# Recognition of a thioredoxin-family protein by a designed nanobody

The target was a thiol-disulfide isomerase/thioredoxin from *Pseudoteredinibacter*, possibly a single domain of the full protein.

Target sequence: MKRSSWLAGIVKQKSLAFLSLLILTAALGACSKDQSVELANGSDLSLNAQQILVVNYWAKWCKPCLHEIPELNRLNQQDGITVVGFDFDKHQGQELNDLIAKMKIEFPVLAGHLEPNRIHPELTRKAQALPMTYLIRIPNPESGEAVRLSKALLGPQTEVGLLAKIEKFQSQL

Starting nanobody (VHH, 115 residues): EVQLVESGGGLVQAGESLRLSCAASGSTSSIYSIGWYRQPPGKQREGVAAISSSGSTDYAESVKGRFAISKANAKNTVYLQMNSLRPEDTAVYYCKVFKRIHTYWGQGTQVTVSS

Predicted starting complex, target first:
Amino acid sequence: MKRSSWLAGIVKQKSLAFLSLLILTAALGACSKDQSVELANGSDLSLNAQQILVVNYWAKWCKPCLHEIPELNRLNQQDGITVVGFDFDKHQGQELNDLIAKMKIEFPVLAGHLEPNRIHPELTRKAQALPMTYLIRIPNPESGEAVRLSKALLGPQTEVGLLAKIEKFQSQL
Amino acid sequence: EVQLVESGGGLVQAGESLRLSCAASGSTSSIYSIGWYRQPPGKQREGVAAISSSGSTDYAESVKGRFAISKANAKNTVYLQMNSLRPEDTAVYYCKVFKRIHTYWGQGTQVTVSS
Repeated sequence: MKRSSWLAGIVKQKSLAFLSLLILTAALGACSKDQSVELANGSDLSLNAQQILVVNYWAKWCKPCLHEIPELNRLNQQDGITVVGFDFDKHQGQELNDLIAKMKIEFPVLAGHLEPNRIHPELTRKAQALPMTYLIRIPNPESGEAVRLSKALLGPQTEVGLLAKIEKFQSQL
Repeated sequence: EVQLVESGGGLVQAGESLRLSCAASGSTSSIYSIGWYRQPPGKQREGVAAISSSGSTDYAESVKGRFAISKANAKNTVYLQMNSLRPEDTAVYYCKVFKRIHTYWGQGTQVTVSS
């Protein structure tokens, strides 16, 4: 499917700057439902533009979660991998953003009024232990494959450990 | 496409050291991790050590404290320093690259540790 052209950073660098007139007729290219989620910083994350999502449930009182944050920050820098944090306590607004900054979280965090089911319908806000992590594979739209969700990964993870689990997860049909 | 060349295998005595190299070439941008696996005679291939593009490492329990994985500066070359070798470390050692949705394997290098 033709993607929505809101990927403004990409379009600006690759677009033909003088072809504004022709772009108007291309506005008919929208062909898919909006599958985005609001982030704590007020921006939106387009889910179907992603390749691998790593959904991480955390709380400020969870010491292993805090120790995991640098590993997740590094993982989020990998091309084609996006970490999305869920604050288990559901802090909202400026309080959540202050907490994100204090804990040095550098990956996207879901807006506090949303729950993980906005990312994938089988996810809930429930967790038997923290930290808890899920992997989601977003297929190439042309492949015909379905979105895949892993089982819960309980306990703290490392960047190398998650990369190994992502590799195994991607090799499954 | 990534091409992998392993080197450094051979026959050594128990207690000795050996250093394996893996050089990755071709389309090497966006490599997530490079690792070593081994296949002992008559057994399944098993993970040994891995290093991420950011420098994070992980090791199998059986080799912790004896083996060390490292990256060469400015190159996609990874080393496996194997110290205090045991007969149980005898295997074909494979380099593996994980890049986005693809995994690439080398041809393997034999390591034989005699008692």

Numbering runs sequentially along each chain and follows no antibody scheme. The site combined a target helix bearing Glu159, Val160, Leu163, Ile166, Glu167 and Gln170 with a neighbouring loop containing Gln78 and Asp79. The nanobody met this mixture of hydrophobic and polar groups with its three binding loops, CDR1 to CDR3.

All structures and binding effects described here were predicted by computation, and none was measured experimentally. Each trial modified the current lead, initially the starting nanobody, and every substitution was in the binder.

## Trial 1

Changing Ser30 to Phe in CDR1 and Ser54 to Thr in CDR2 gave a large predicted loss. Ser30 had grazed target Asp79, while Ser54 had hydrogen-bonded to target Glu159. The variant could not be placed reliably on the target, so crowding by the larger side chains was only a possible explanation.

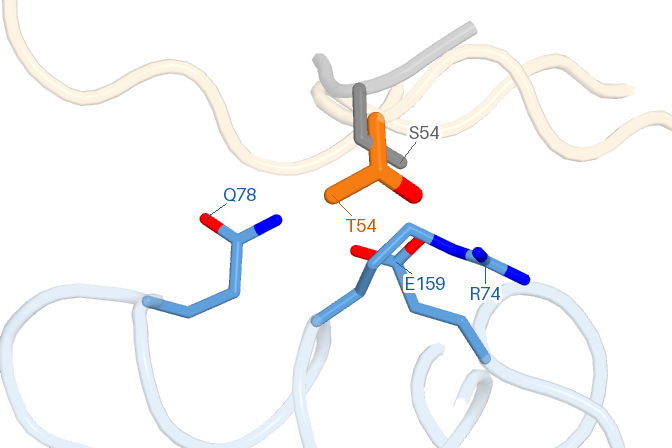
Ser54 to Thr, overlaid on the earlier pose near target Arg74, Gln78 and Glu159, with the old side chain gray, the new one orange and target residues blue. Dashes in these pictures mark polar contacts in a single prediction; the description keeps to bonds found in a majority of the models.

## Trial 2

Two CDR3 substitutions, Phe98 to Leu and Arg100 to Leu, were predicted to diminish binding sharply. Phe98 had rested against target Leu163, Ile166 and Glu167, and Arg100 had made a salt bridge to target Asp79 and a hydrogen bond to Gln51. No dependable bound structure emerged, and the two effects could not be separated.

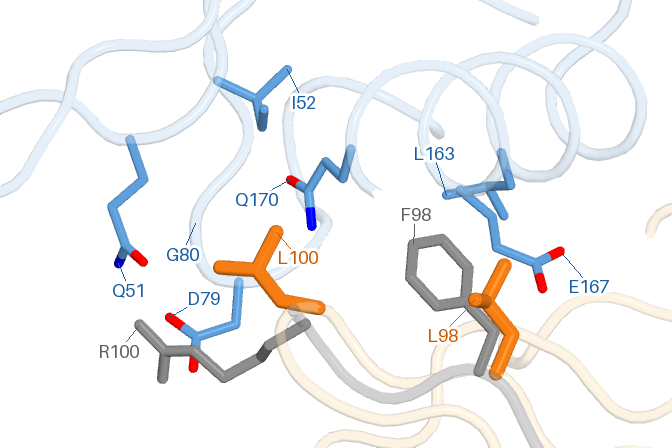
Arg100 to Leu and Phe98 to Leu, with target Gln51, Asp79, Leu163 and Glu167.

## Trial 3

Ser52 to Ala and Ser53 to His in CDR2, together with Phe98 to Trp, were expected to hurt. The serines had hydrogen-bonded to target Glu159 and Gln78, respectively. Losing their hydroxyls or enlarging the ring against the helix may have been responsible, but the variant's placement was too uncertain to tell.

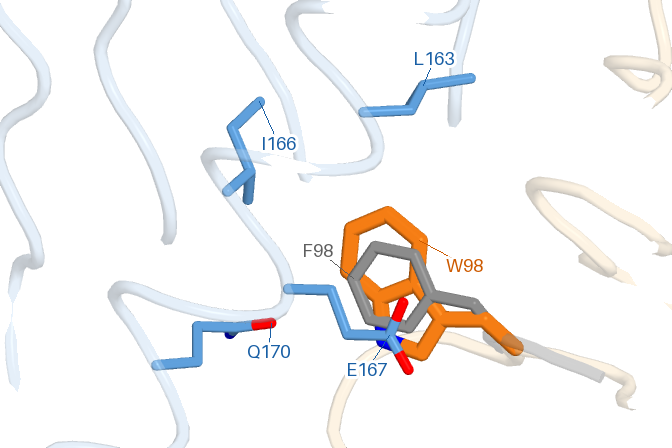
Phe98 to Trp beside target Leu163, Ile166, Glu167 and Gln170.

## Trial 4

Ser33 to Leu in CDR1, Asp58 to Glu in CDR2 and Arg100 to Leu produced a predicted gain, and this variant became the current lead. Where Ser33 had scarcely reached target Leu163, leucine nestled against Val160, Leu163 and Ala164. The longer Glu58 kept the contact with target Val160 and added packing and a hydrogen bond to Thr158. Position 100 gave up its bonds to target Asp79 and Gln51, while its backbone hydrogen-bonded to Gln170.

Covering the hydrophobic face of the helix plausibly outweighed the lost salt bridge, although no single substitution could be credited.

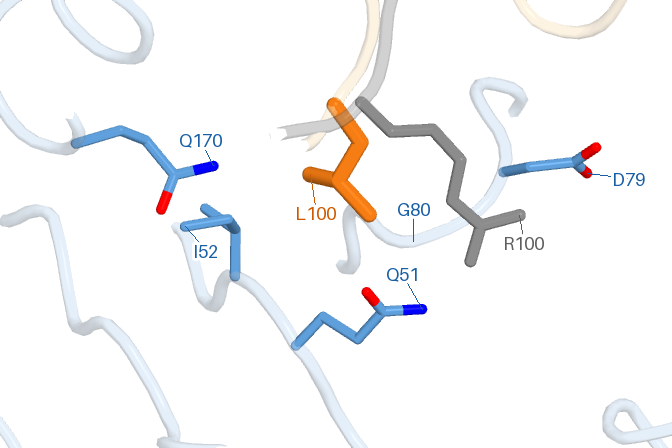
Arg100 to Leu among target Gln51, Ile52, Asp79, Gly80 and Gln170.

## Trial 5

With Leu33 to Trp and Ser52 to His, the predicted loss was large. The pair replaced the leucine fitted against the helix and a hydroxyl bonded to target Glu159. The rings may have been too bulky, though no trustworthy complex was available to show this.

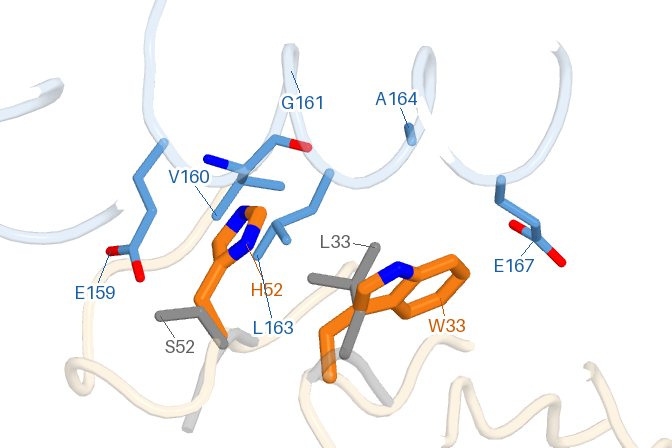
Leu33 to Trp and Ser52 to His, overlaid on the earlier pose near target Glu159, Val160, Leu163 and Ala164.

## Trial 6

Tyr32 to Leu in CDR1 and Lys96 to His in CDR3 were predicted to boost binding, and both were carried forward. Leu32 still touched target Gln78 and Leu163 but lacked tyrosine's contacts with Asp79 and Ile81. His96 replaced a salt bridge to target Glu167 with a hydrogen bond, and binder Ser30 settled against target Asp79. With several interactions surrendered, the contacts did not readily explain the gain.

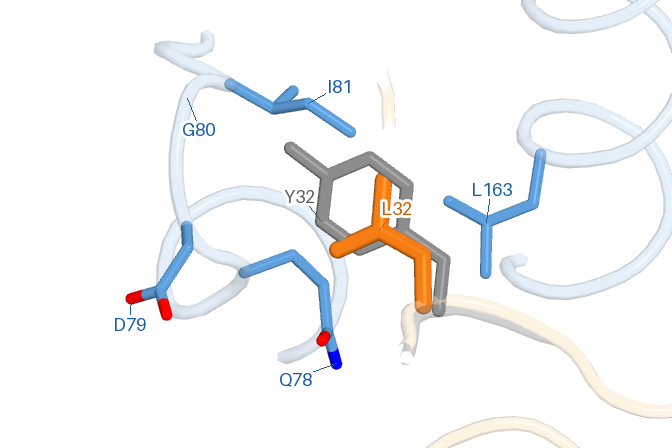
Tyr32 to Leu beside target Gln78, Asp79, Ile81 and Leu163.

## Trial 7

Pairing Ala50 to Ile in CDR2 with Phe98 to Tyr was expected to hurt. Ile50 made fuller contact with target Val160, and Tyr98 added a hydrogen bond to target Gln170. However, binder Leu33 lost its packing against Val160, and binder Ser56 lost its hydrogen bonds to target Arg74 and Glu159. The new contacts may have displaced more useful ones.

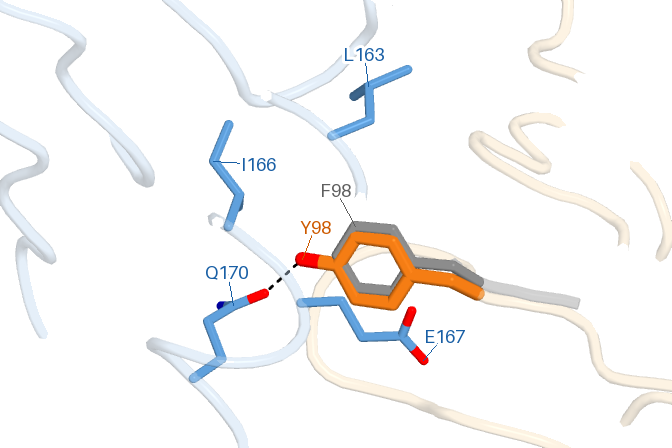
Phe98 to Tyr with target Leu163, Ile166, Glu167 and Gln170.

## Trial 8

Leu32 to Ile, Glu58 to Gly and Phe98 to Gly together brought a predicted loss. Ile32 kept leucine's partners, but the glycines gave up the hold on target Thr158 and Ile166 and only brushed Val160 and Glu167. Binder Ser30 also let go of target Asp79. Uncovering the helix at both ends was a likely cause.

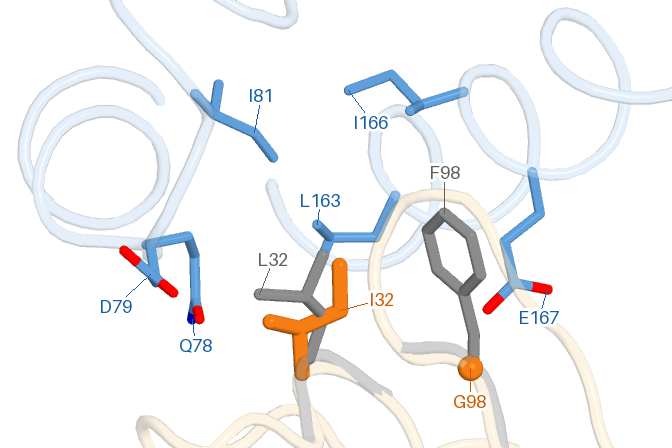
Leu32 to Ile and Phe98 to Gly, with target Gln78, Leu163, Ile166 and Glu167.

## Trial 9

Ser56 to Trp in CDR2 and Thr103 to Pro in CDR3 were predicted to diminish binding greatly. Trp56 leaned on target Arg74 without reproducing serine's hydrogen bonds to Arg74 and Glu159. Proline, which cannot donate a hydrogen bond, lost threonine's link to target Glu167. Packing apparently made a poor replacement for these polar interactions.

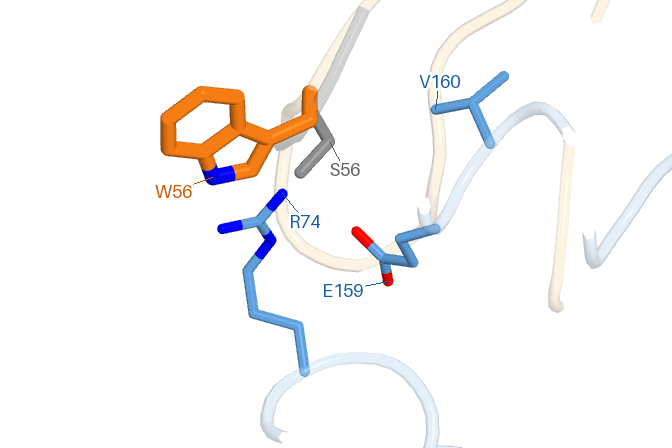
Ser56 to Trp near target Arg74, Glu159 and Val160.

## Trial 10

Ile34 to Val in CDR1 and His102 to Asn in CDR3 were expected to help, and both entered the current lead. Neither position contacted the target steadily before or after. Binder His96 and Thr103 gained packing against target Glu167, while Thr103 lost its hydrogen bond to it. An indirect adjustment of the loops was possible, but the contacts left the reason open.

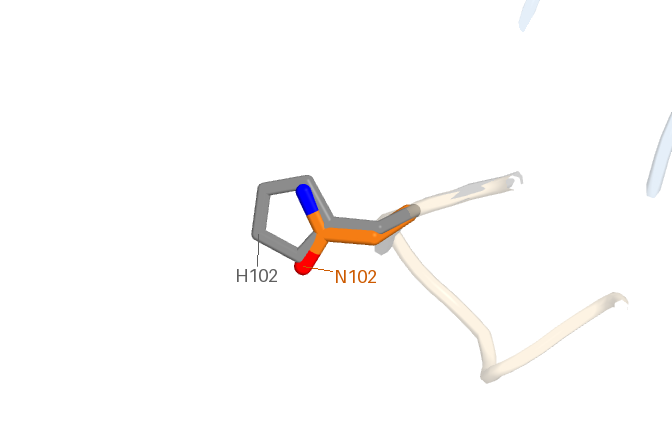
His102 to Asn, with no target residue near enough to be drawn.

## Trial 11

Ser30 to Arg, combined with Ile101 to Leu in CDR3, left predicted binding essentially unchanged, and neither was kept. Arg30 exchanged a hydrogen bond to target Asp79 for a salt bridge, while Leu101 merely skimmed target Gln51 and Gln170. A charge pair must repay the cost of shedding water, which may explain the lack of benefit.

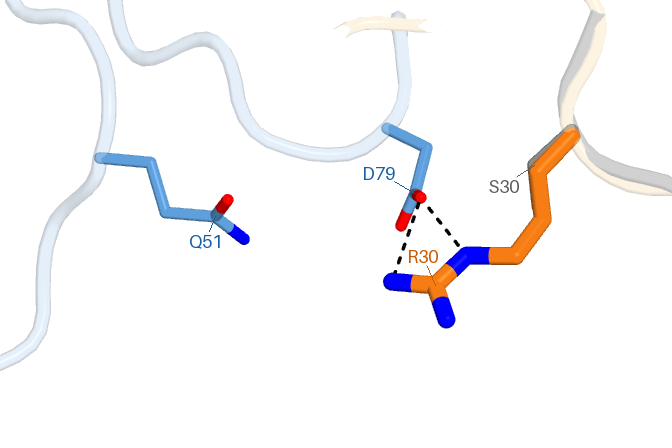
Ser30 to Arg beside target Gln51 and Asp79.

## Trial 12

When Ser30 to Arg and Ile101 to Leu were joined by Phe98 to Tyr, the result was a predicted loss. Tyr98 again hydrogen-bonded to target Gln170, but binder His96 and Thr103 no longer packed against target Glu167, although Thr103 regained its hydrogen bond. Comparison with Trial 11 implicated the tyrosine, whose hydroxyl perhaps shifted the seating of CDR3.

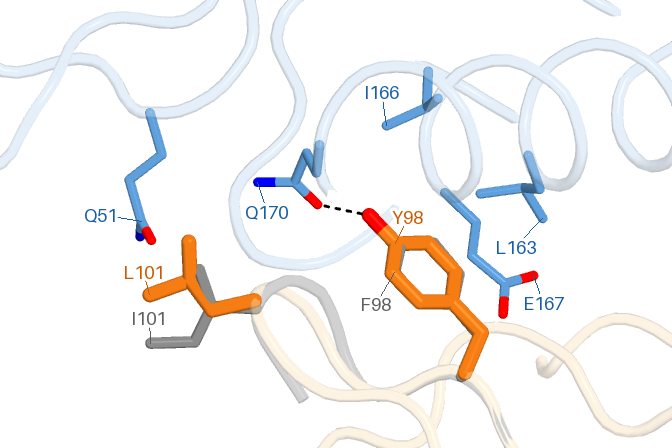
Phe98 to Tyr and Ile101 to Leu, with target Gln51, Ile166, Glu167 and Gln170.

## Trial 13

Ser52 to Ala and Leu100 to Ile were expected to hurt considerably. Leu100 by now lay against target Gln51 and Gly80, and isoleucine added contacts with Ile52 and Ile81 and a backbone hydrogen bond to Gln170. Ala52, however, lost the hydrogen bond to target Glu159. Depriving that carboxylate of a donor may have cost more than the extra packing returned.

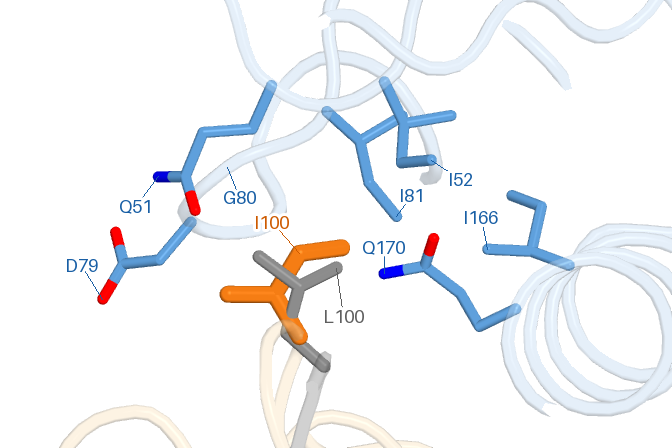
Leu100 to Ile among target Gln51, Ile52, Gly80, Ile81 and Gln170.

## Trial 14

Changing Ser56 to Leu and Leu100 to Gly led to a large predicted loss. Leu56 touched target Arg74 but could not hydrogen-bond to it or to Glu159, and binder Ser52 also lost its bond to Glu159. Gly100 made no lasting contact. As in Trial 9, a hydrophobic residue at position 56 seemed ill suited to its charged neighbours, though the glycine may have contributed.

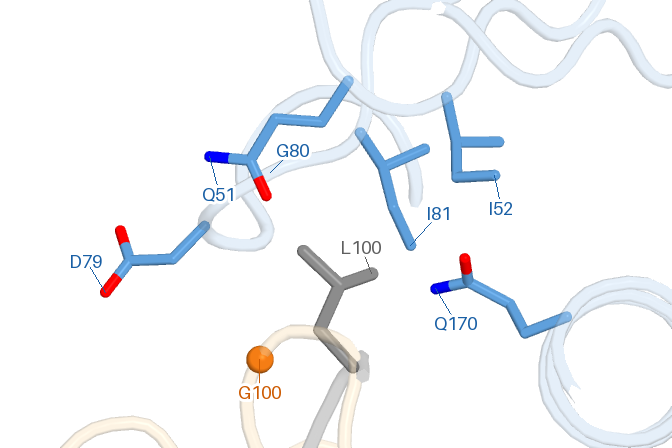
Leu100 to Gly near target Gln51, Ile52, Gly80 and Ile81.

## Trial 15

Leu33 to Lys and Ser53 to Tyr were predicted to diminish binding severely. One introduced a charge where leucine had covered hydrophobic target residues, and the other replaced a small hydrogen-bonding partner of target Gln78 with a large ring. Either mismatch was plausible, but the bound arrangement remained unresolved.

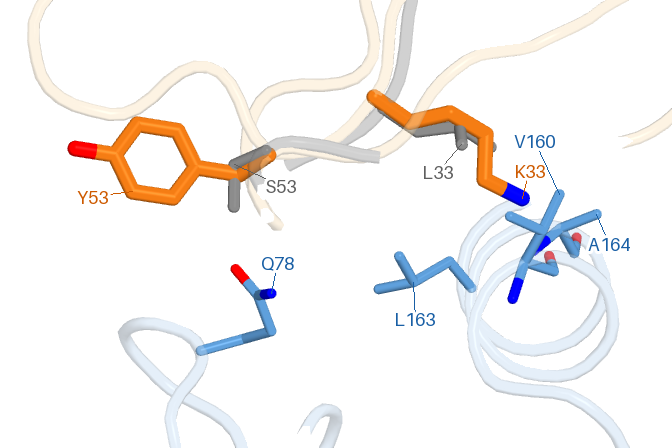
Leu33 to Lys and Ser53 to Tyr, overlaid on the earlier pose near target Gln78, Val160, Leu163 and Ala164.

## Trial 16

For Leu33 to Phe with Ser52 to Asp, the predicted loss was steep. No reliable binding geometry was obtained. Judging from the current lead, Asp52 would have faced the like charge of target Glu159, and a rigid ring may have fitted the helix less well than leucine.

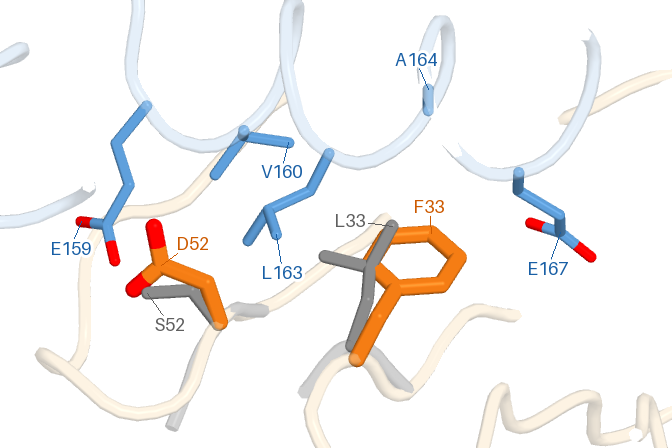
Leu33 to Phe and Ser52 to Asp, overlaid on the earlier pose near target Glu159, Val160, Leu163 and Ala164.

## Trial 17

Leu32 to Lys and Ser56 to Asp were expected to hurt. Lys32 traded packing against target Leu163 for contact with Gln78 and a hydrogen bond to the Asp79 backbone, while binder Ser30 lost its hold on Asp79. Asp56 formed a salt bridge with target Arg74 but sat close to Glu71 and Glu159. Repulsion from those acids may have offset the attraction.

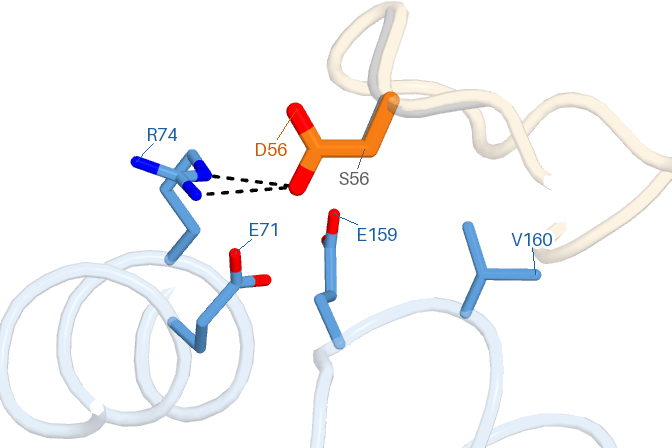
Ser56 to Asp among target Glu71, Arg74, Glu159 and Val160.

## Trial 18

Glu58 to Arg and His96 to Arg caused a large predicted loss. Arg58 stayed against target Val160 but lost both packing and hydrogen bonding with Thr158, while Arg96 formed a salt bridge to target Glu167. Local fit apparently mattered more than adding positive charge opposite an acidic site.

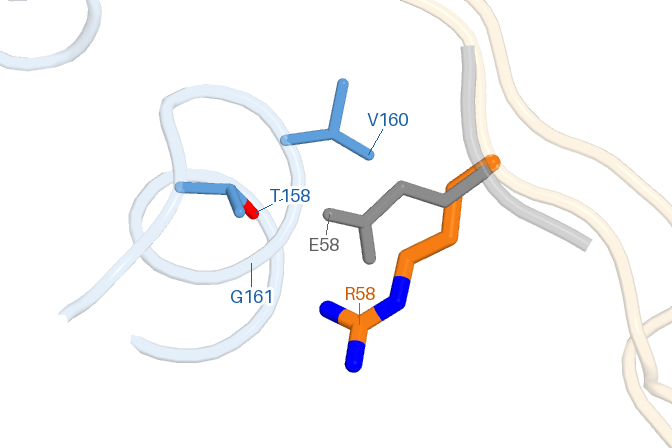
Glu58 to Arg beside target Thr158, Val160 and Gly161.

## The final design

The best design was the one from Trial 10, which represented a large predicted gain over the start. It carried Tyr32 to Leu, Ser33 to Leu, Ile34 to Val, Asp58 to Glu, Lys96 to His, Arg100 to Leu and His102 to Asn.

Final sequence: EVQLVESGGGLVQAGESLRLSCAASGSTSSILLVGWYRQPPGKQREGVAAISSSGSTEYAESVKGRFAISKANAKNTVYLQMNSLRPEDTAVYYCHVFKLINTYWGQGTQVTVSS

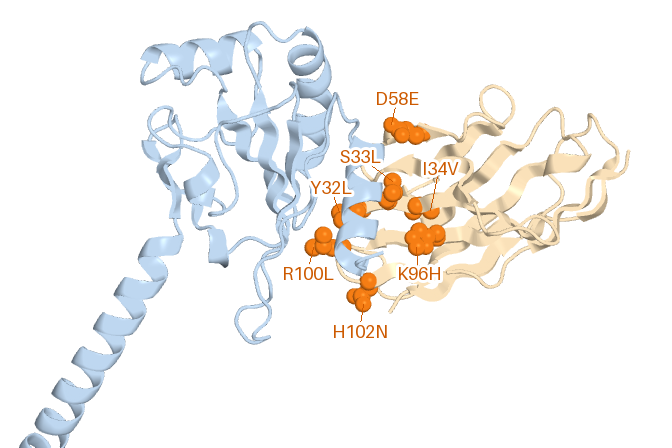
The final complex, with the target pale blue, the binder pale orange and the side chains that differ from the start as orange spheres.

## What this target wants from a binder

The predictions favored closely fitted hydrophobic side chains along the target helix: binder Leu33 against Val160, Leu163 and Ala164, binder Leu32 against Leu163, and binder Phe98 against Ile166 and Glu167. Binder Leu100 covered target Gln51 and Gly80 nearby.

Around this core they favored small hydrogen-bonding groups. Binder Ser52, Ser54 and Ser56 converged on target Glu159, with Ser56 also reaching Arg74, while Ser53 and Ser30 engaged target Gln78 and Asp79, respectively. Binder Glu58 reached target Thr158 and Val160, and His96 and Thr103 met target Glu167.

The predictions disfavored variants with aromatic or charged residues at binder position 33, replacements for the CDR2 serines or Phe98, or glycine or arginine at position 58. Because substitutions came in groups, most of these preferences remained inferences. New salt bridges and hydrogen bonds did not reliably boost predicted binding, and the favored designs covered the helix while keeping the serines around target Glu159.